Scientist: What are we looking at, and how does the starting design sit on its target?

Colleague: The target is a TIGR04076 family protein from Candidatus Bipolaricaulota bacterium, and the binder is a 67-residue minibinder. Nobody has made or tested any of these proteins: the structures and the effects on binding are all predictions.

Target sequence: MSKYRITVVKRHSFQDLVDEYVPDHLHPSWGPCGKFTDGQVFDYKGTPPEGFCSRAFASIWGDLSVVMCKGNAGWINKPGTMITCCNDGLTPVVFKLERIEEESS
Starting design: MKKYKLIKILENEEGELPPMIFETTDEDIALEALANGIAKVDLLFKNGIEKVTITDNETIFIFKRQN

Predicted structure:
């Protein structure tokens, strides 16, 4: 039986873009996404995990399918793994999606 | 407040995989999820999926692998 895992591997800020394009009055609060914690782990069971930001989940819903079907992307060197992100171009959250195989033949 | 429910079902040679379900009250988030779900259909076909069905509230989208 397979299990599926979503891991927050990086909360990033493109600081040069934030500095240039985010209005000055917003800069003190404009940093890496506060909706997740670095290294946070979620179990995926067919619906969004509790507390998972809906906008971020919408961004990754397609890549979850690839992991569920035991698929591989040609640009990822680990079977059953995808690296993807939310659609925030300034402060994205990067996720690792994994199919965890239970012991079998 | 309107609720948008998306259900995605993948089928391979052996049958259907467990359904993937996503609900939101935000129409733009629902459209984004649909777009992202469709964008990966070709990669799914390359990985053994023969049919992808995505249902929103009133519409059924069906993608079948071609020769």

In the model, the binder lays two strands and a helix against the target's helices around Trp61. From the first strand, Leu6 and Lys8 touch the target's Trp61, and Leu10 touches its Ser65. From the second, Met20 and Phe22 reach into a largely greasy patch that includes the target's Phe57, Ala58 and Trp61, while Ile21 pairs backbone to backbone with its Gly46. The binder's helix adds Glu32, Asn36, Leu44 and Asn47, plus a salt bridge from Lys40 to the target's Asp63. This is the first working design.

Scientist: The first step is a single mutation, Ile21→Thr. Ile21 has that backbone pairing with the target's Gly46, and its side chain rests on Thr47. What happens?

Colleague: It is computed to be very unfavorable, so the working design stays as it is. The model no longer places the binder reliably, leaving no new contacts to read. The old contacts don't explain so large an effect, since a backbone pairing doesn't depend on one particular side chain.

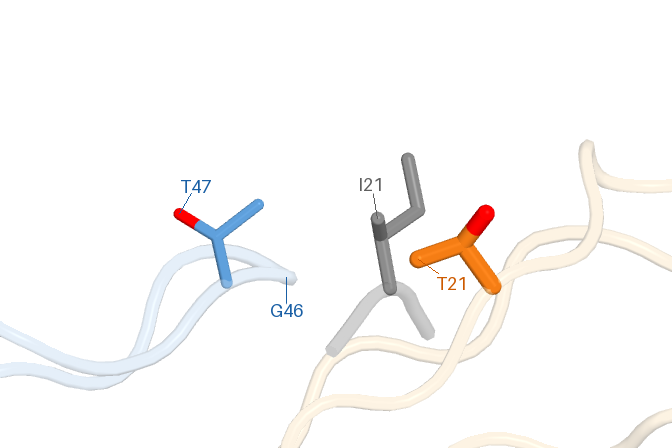
Close-up of Ile21→Thr near the target's Gly46 and Thr47, with the old side chain gray, the new one orange and the target's residues blue, the variant laid onto the earlier design's pose. Only one of the repeated predictions is pictured each time, with dashes for its possible hydrogen bonds; some don't hold up in repeat predictions, and the text doesn't count them.

Scientist: Next is Phe22→Asp/Lys40→Thr/Leu44→Gln/Asn47→Ser. Phe22 touches the target's Pro48, Ser54, Phe57, Ala58 and Trp61; Lys40 pairs with Asp63; Leu44 covers Ser65 and Val66; Asn47 rests on Gly71 and hydrogen-bonds to the backbone of Asn72.

Colleague: The set is computed to be very unfavorable and is dropped. Again the predicted placement is too uncertain to give contacts. Putting a negative charge where Phe22 met greasy residues probably hurts, but the four mutations can't be separated.

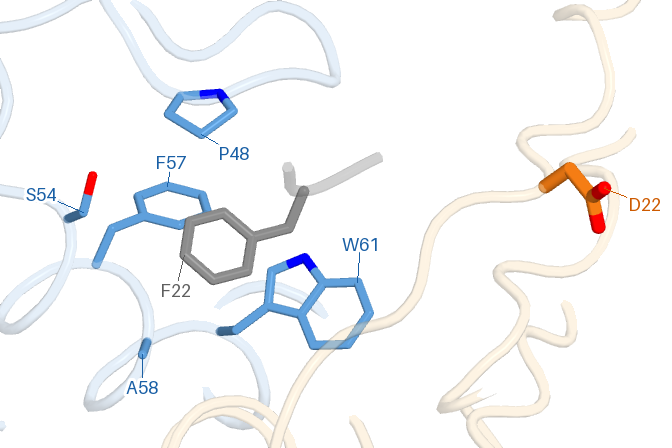
Close-up of Phe22→Asp near the target's Pro48, Ser54, Phe57, Ala58 and Trp61, the variant laid onto the earlier design's pose.

Scientist: Then Pro19→Asp/Ile21→Val/Phe22→Leu/Glu32→Tyr. Pro19 only grazes the target's Gly46, Ile21 and Phe22 sit as before, and Glu32 lies on Ala58 with hydrogen bonds to Ser59 and Asn87.

Colleague: This one is also computed to be very unfavorable, and the working design doesn't change. No trustworthy arrangement emerges for any of the four residues. Tyr32 may be too bulky for the space Glu32 filled, though nothing here isolates it.

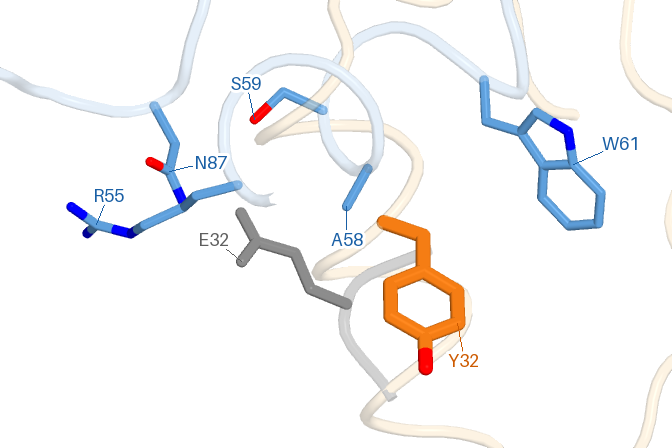
Close-up of Glu32→Tyr near the target's Arg55, Ala58, Ser59, Trp61 and Asn87, the variant laid onto the earlier design's pose.

Scientist: Now Leu44→Gln alone. Leu44 is the helix residue against the target's Ser65 and Val66.

Colleague: On its own, this mutation is computed to be very unfavorable, so Leu44 stays. The model loses its grip on how the binder docks. A likely reason is polarity: Gln brings an amide to a spot where Leu offered a greasy surface to Val66.

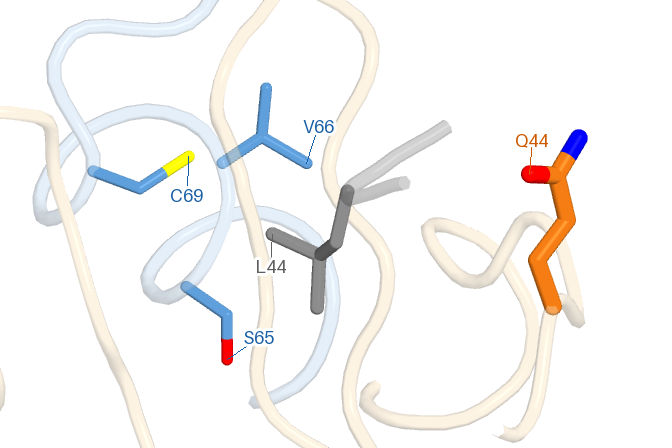
Close-up of Leu44→Gln near the target's Ser65, Val66 and Cys69, the variant laid onto the earlier design's pose.

Scientist: The following step is Lys8→Arg/Phe22→Leu/Glu32→Ala/Ile49→Met. Lys8 lies on the target's Trp61 and hydrogen-bonds to its backbone and to Ser65. Phe22 and Glu32 have the contacts already described, and Ile49 touches Cys69.

Colleague: Together they are computed to be very unfavorable, and none is kept. The new residues have no dependable positions. Leu22 is smaller than Phe and lacks its ring, which may leave the patch around Phe57 less well filled, but any of the four could be responsible.

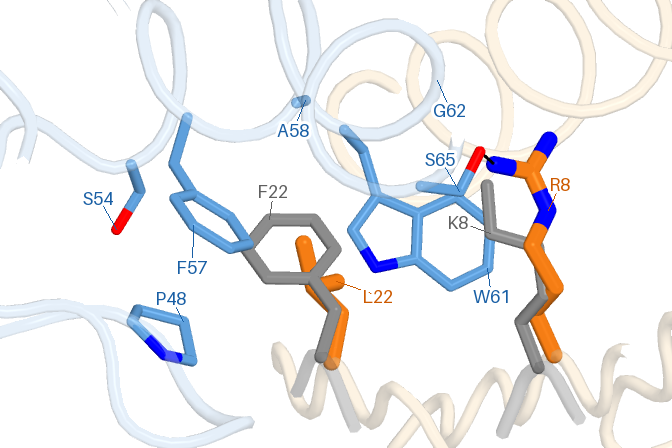
Close-up of Phe22→Leu and Lys8→Arg near the target's Pro48, Ser54, Phe57, Ala58, Trp61, Gly62 and Ser65.

Scientist: What about Leu6→Tyr/Met20→Tyr/Phe22→Tyr/Leu43→Phe? Leu6 touches the target's Trp61, Met20 spans Tyr44, Trp61, Leu64, Ser65 and Met68, Phe22 fills its usual patch, and Leu43 meets Val66.

Colleague: The outcome is computed to be very unfavorable, and the working design stands. The model can't commit to a binding arrangement. Three added hydroxyls in a mostly greasy region are a plausible burden, though the set doesn't show which mutation matters.

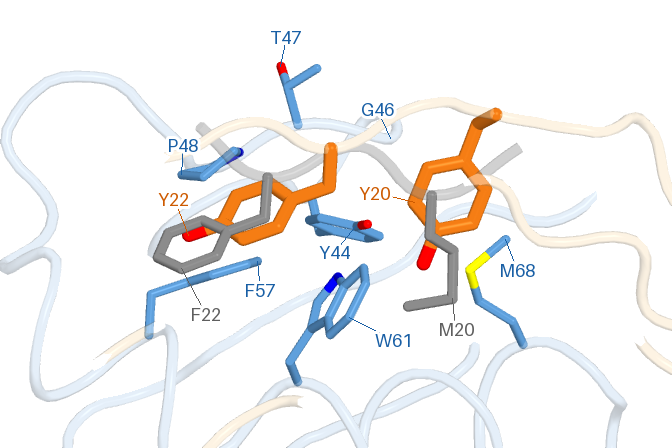
Close-up of Met20→Tyr and Phe22→Tyr near the target's Tyr44, Gly46, Thr47, Pro48, Phe57, Trp61 and Met68, the variant laid onto the earlier design's pose.

Scientist: Leu6→Phe comes next, by itself, at the position touching the target's Trp61.

Colleague: It is computed to be unfavorable, though less severely than the steps so far, and Leu6 is retained. Phe6 still touches Trp61, but Lys8 loses its hydrogen bond to that residue's backbone and Phe22 no longer reaches Trp61. The larger ring may be disturbing its neighbors.

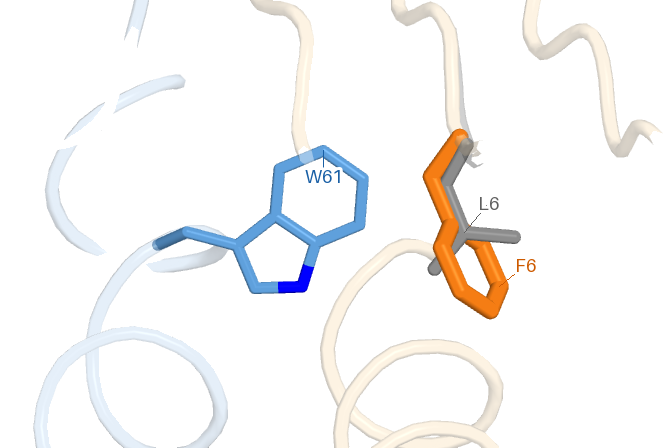
Close-up of Leu6→Phe near the target's Trp61.

Scientist: Then Phe22→Tyr/Ala33→Pro/Gly37→Arg/Asn47→Gln. Ala33 touches the target's Ala58, Gly37 just brushes Trp61 and Gly62, and Phe22 and Asn47 are as before.

Colleague: That set is computed to be very unfavorable and goes no further. No contacts can be read with confidence. Pro33 is a natural suspect because proline tends to break helices, but its share of the effect is unknown.

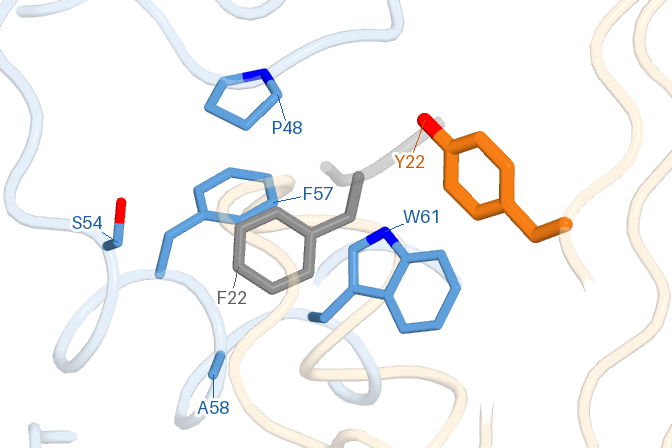
Close-up of Phe22→Tyr near the target's Pro48, Ser54, Phe57, Ala58 and Trp61, the variant laid onto the earlier design's pose.

Scientist: Next, Lys8→Met alone. It gives up Lys8's hydrogen bonds to the target's Trp61 backbone and to Ser65.

Colleague: This mutation is computed to be favorable, so the working design now carries Met8. The new side chain rests on the target's Trp61 and Ser65, and Ala33 now touches Trp61 as well. Uncharged, greasy Met probably suits the face of a Trp better than a charged Lys does, enough to outweigh the lost bonds.

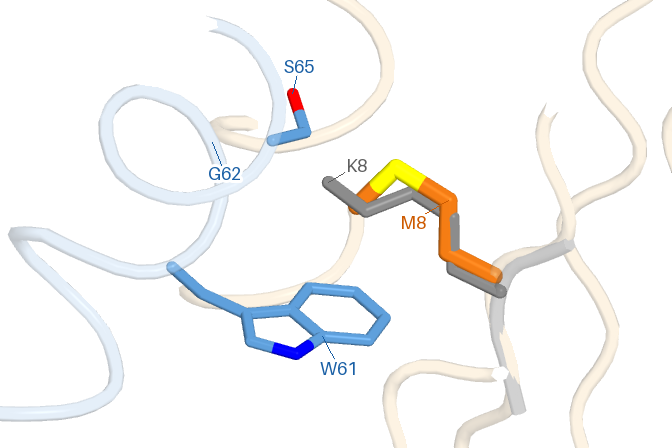
Close-up of Lys8→Met near the target's Trp61, Gly62 and Ser65.

Scientist: On that design, Asn36→Ser. Asn36 hydrogen-bonds to the backbone of the target's Ala58 and rests on Ser59.

Colleague: The change is computed to be neutral, and the working design keeps Asn36. Ser36 hydrogen-bonds to the target backbone at Ala58, Ser59, Trp61 and Gly62, while Ile21 loses Thr47 and Ile54 loses Trp61. Those gains and losses may roughly cancel.

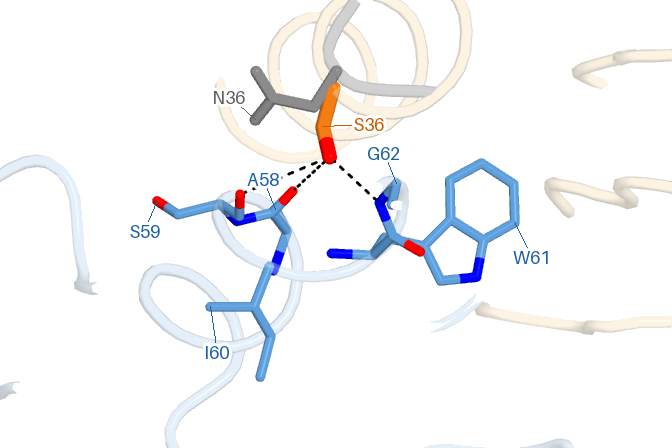
Close-up of Asn36→Ser near the target's Ala58, Ser59, Ile60, Trp61 and Gly62.

Scientist: Leu10→Asp is next. Leu10 sits against the target's Ser65.

Colleague: Computed to be unfavorable, it is not adopted. Asp10 hardly meets Ser65, and contacts elsewhere slip too, including Lys40 with the target's Val66. A charged acid probably can't replace the greasy contact Leu made.

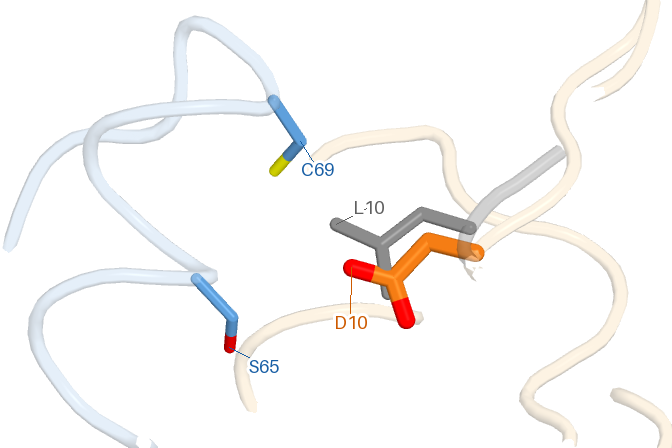
Close-up of Leu10→Asp near the target's Ser65 and Cys69.

Scientist: Now Leu10→Lys/Leu17→Phe/Ile21→Ala/Glu32→Asp. Leu17 touches the target's Cys69; the other three have their familiar contacts.

Colleague: The combination is computed to be unfavorable, and the working design is unchanged. Lys10 moves over to the target's Cys69, Phe17 stays on that residue, and Ala21 keeps the backbone pairing with Gly46 but not the touch on Thr47. Asp32, one carbon shorter than Glu, loses the hydrogen bonds to Ser59 and Asn87. Which change costs most is unclear.

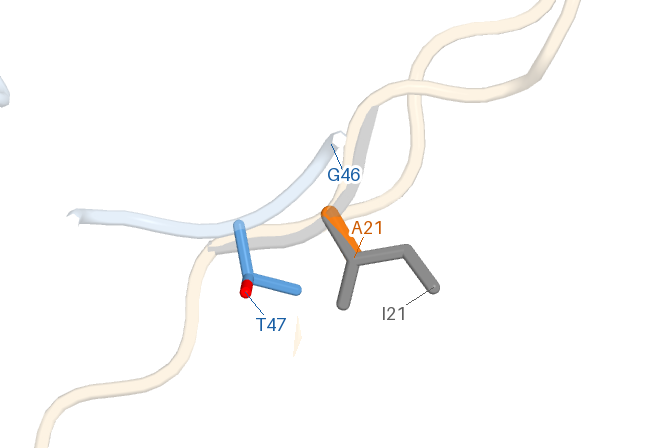
Close-up of Ile21→Ala near the target's Gly46 and Thr47.

Scientist: And Phe22→Tyr/Glu32→Trp/Leu34→Arg/Asn36→Asp? Leu34 only skims the target's Trp61.

Colleague: It is computed to be very unfavorable, so all four are discarded. This time the docking is readable, and many contacts survive: Tyr22 keeps most of its patch and hydrogen-bonds to the backbone of Ser54, Trp32 touches Ala58 and Asn87, and Asp36 bonds to the backbone of Gly62. These contacts don't account for so large a penalty.

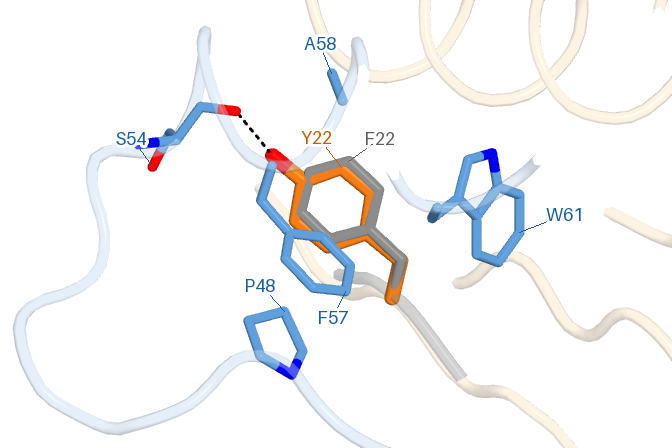
Close-up of Phe22→Tyr near the target's Pro48, Ser54, Phe57, Ala58 and Trp61.

Scientist: Ile21→Thr returns, now with Met8 in place. Ile21 still pairs with the target's Gly46 and touches Thr47.

Colleague: Here it is computed to be neutral, and Ile21 is kept. Thr21 holds the backbone pairing but loses the touch on Thr47. The same mutation looked very harmful on the starting design, and the contacts don't say why the two predictions differ.

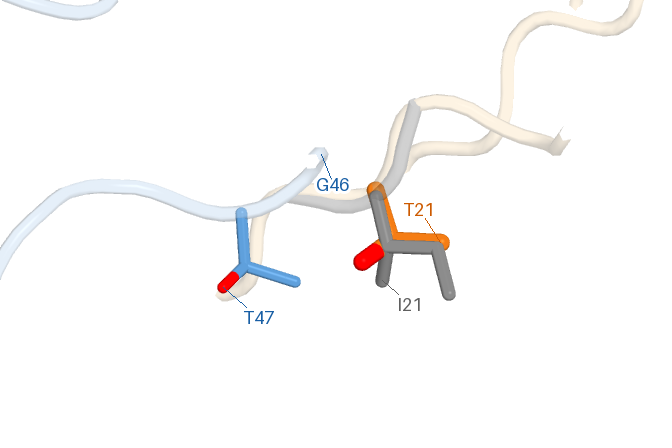
Close-up of Ile21→Thr near the target's Gly46 and Thr47.

Scientist: The next set is Glu32→Thr/Asn36→Ser/Asp56→Leu/Glu58→Asp. Glu32 lies on the target's Ala58 and hydrogen-bonds to Ser59 and Asn87, Asn36 bonds to the backbone of Ala58, and binder residues 56 and 58 have no steady contact with the target.

Colleague: As a group they are computed to be favorable, and all four join the working design. Thr32 keeps only the touch on Ala58, while Ser36 hydrogen-bonds to the target backbone at Ala58, Trp61 and Gly62. Swapping a charged Glu for a small, neutral Thr may help, but the credit can't be divided. Asn36→Ser alone was neutral.

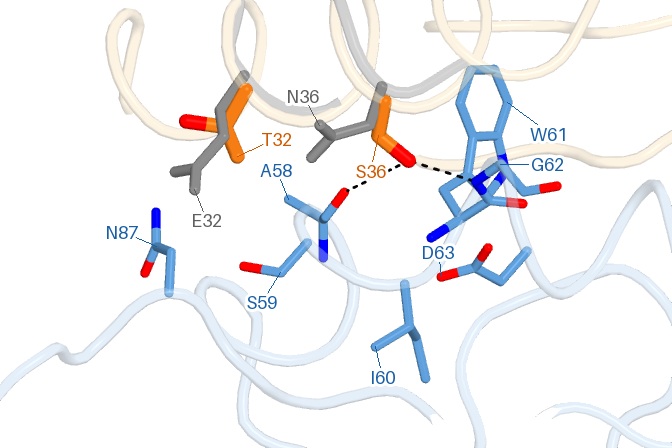
Close-up of Asn36→Ser and Glu32→Thr near the target's Ala58, Ser59, Ile60, Trp61, Gly62, Asp63 and Asn87.

Scientist: Then Leu44→Phe, where Leu44 covers the target's Ser65 and Val66.

Colleague: It is computed to be very unfavorable, and Leu44 remains. Phe44 actually touches more, adding the target's Cys69, yet Met20 loses Tyr44 and Trp61. The bulkier ring may be crowding the residues around it.

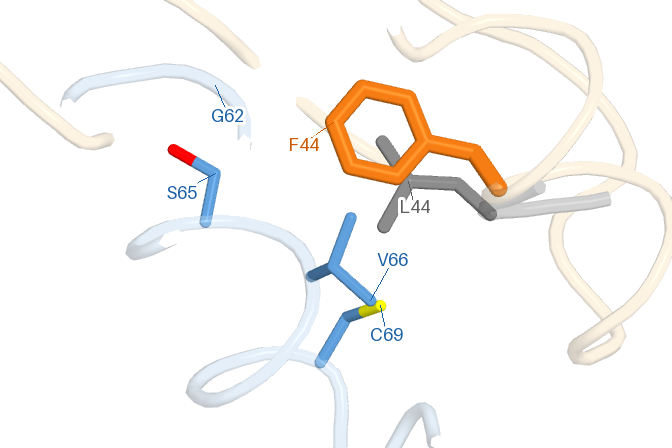
Close-up of Leu44→Phe near the target's Gly62, Ser65, Val66 and Cys69.

Scientist: Met20→Phe follows. Met20 reaches the target's Tyr44, Trp61, Leu64, Ser65 and Met68.

Colleague: That swap is computed to be unfavorable, and Met20 stays. Phe20 holds on to Trp61, Ser65 and Met68 but loses Tyr44 and Leu64. A stiff ring probably can't follow this surface as well as Met's flexible chain.

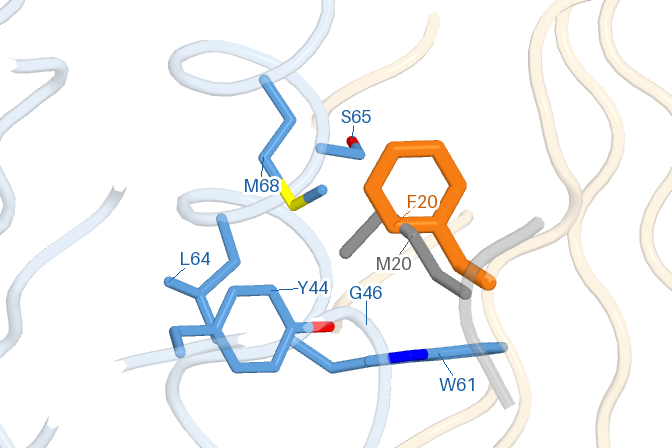
Close-up of Met20→Phe near the target's Tyr44, Gly46, Trp61, Leu64, Ser65 and Met68.

Scientist: And Ile7→Leu, where Ile7 only skims the target's Trp61?

Colleague: Computed to be neutral, it is not carried forward. Leu7 skims Trp61 just as Ile7 did, and Ile21 regains its touch on the target's Thr47. Two greasy side chains of equal size at the edge of the contact would be expected to behave alike.

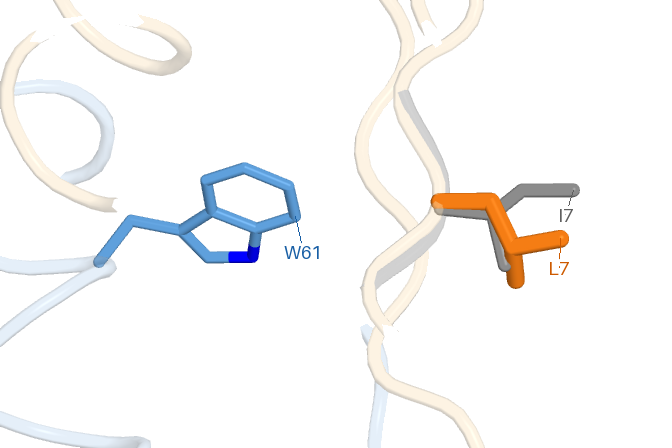
Close-up of Ile7→Leu near the target's Trp61.

Scientist: So where does the working design end up?

Colleague: The best design is the one with Lys8→Met/Glu32→Thr/Asn36→Ser/Asp56→Leu/Glu58→Asp. Relative to the start, it is computed to be very favorable.

Final design: MKKYKLIMILENEEGELPPMIFETTDEDIALTALASGIAKVDLLFKNGIEKVTITLNDTIFIFKRQN

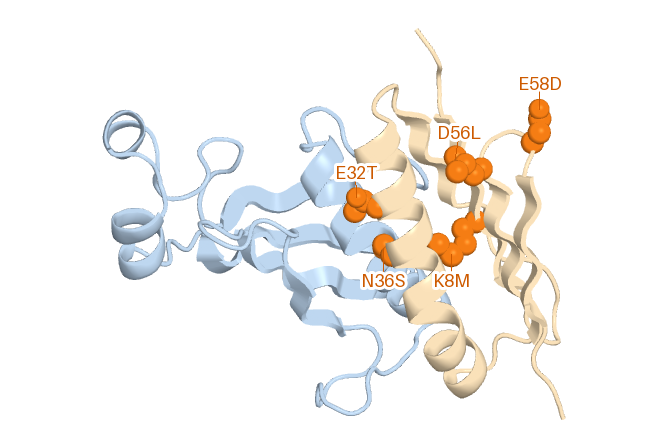
The whole final complex, with the target pale blue, the binder pale orange and the side chains that differ from the start shown as orange spheres.

Scientist: What does this target want from a binder?

Colleague: The predictions favor a greasy strand surface over the target's Trp61 and Ser65. Leu6, Met8 and Leu10 serve there: Phe at 6 and Asp at 10 each look worse alone, and Met at 8 looks better than Lys. Position 20 favors a long, flexible Met over Phe.

On the helix, Leu44 is the clearest case for a medium-sized greasy residue, since polar Gln and bulky Phe each look very harmful alone. Position 36 accepts a small polar residue that can hydrogen-bond to the target's backbone; Ser is neutral by itself and part of a favorable set.

Other lessons are less certain. Phe22 is best kept, because every set replacing it does badly, but it was never changed alone. The same caution covers Lys40, which faces the target's Asp63, and Asn47, near Asn72. At position 32, Thr appears in a favorable set, while Tyr, Trp, Ala and Asp appear only in unfavorable ones. Position 21 depends on context, so Ile is the cautious choice.

What to avoid, then, is charge or extra bulk pressed into the greasy center. Nor should contacts simply be counted: Met8 gives up hydrogen bonds and is predicted to be better, while Phe44 touches one more target residue and is predicted to be much worse.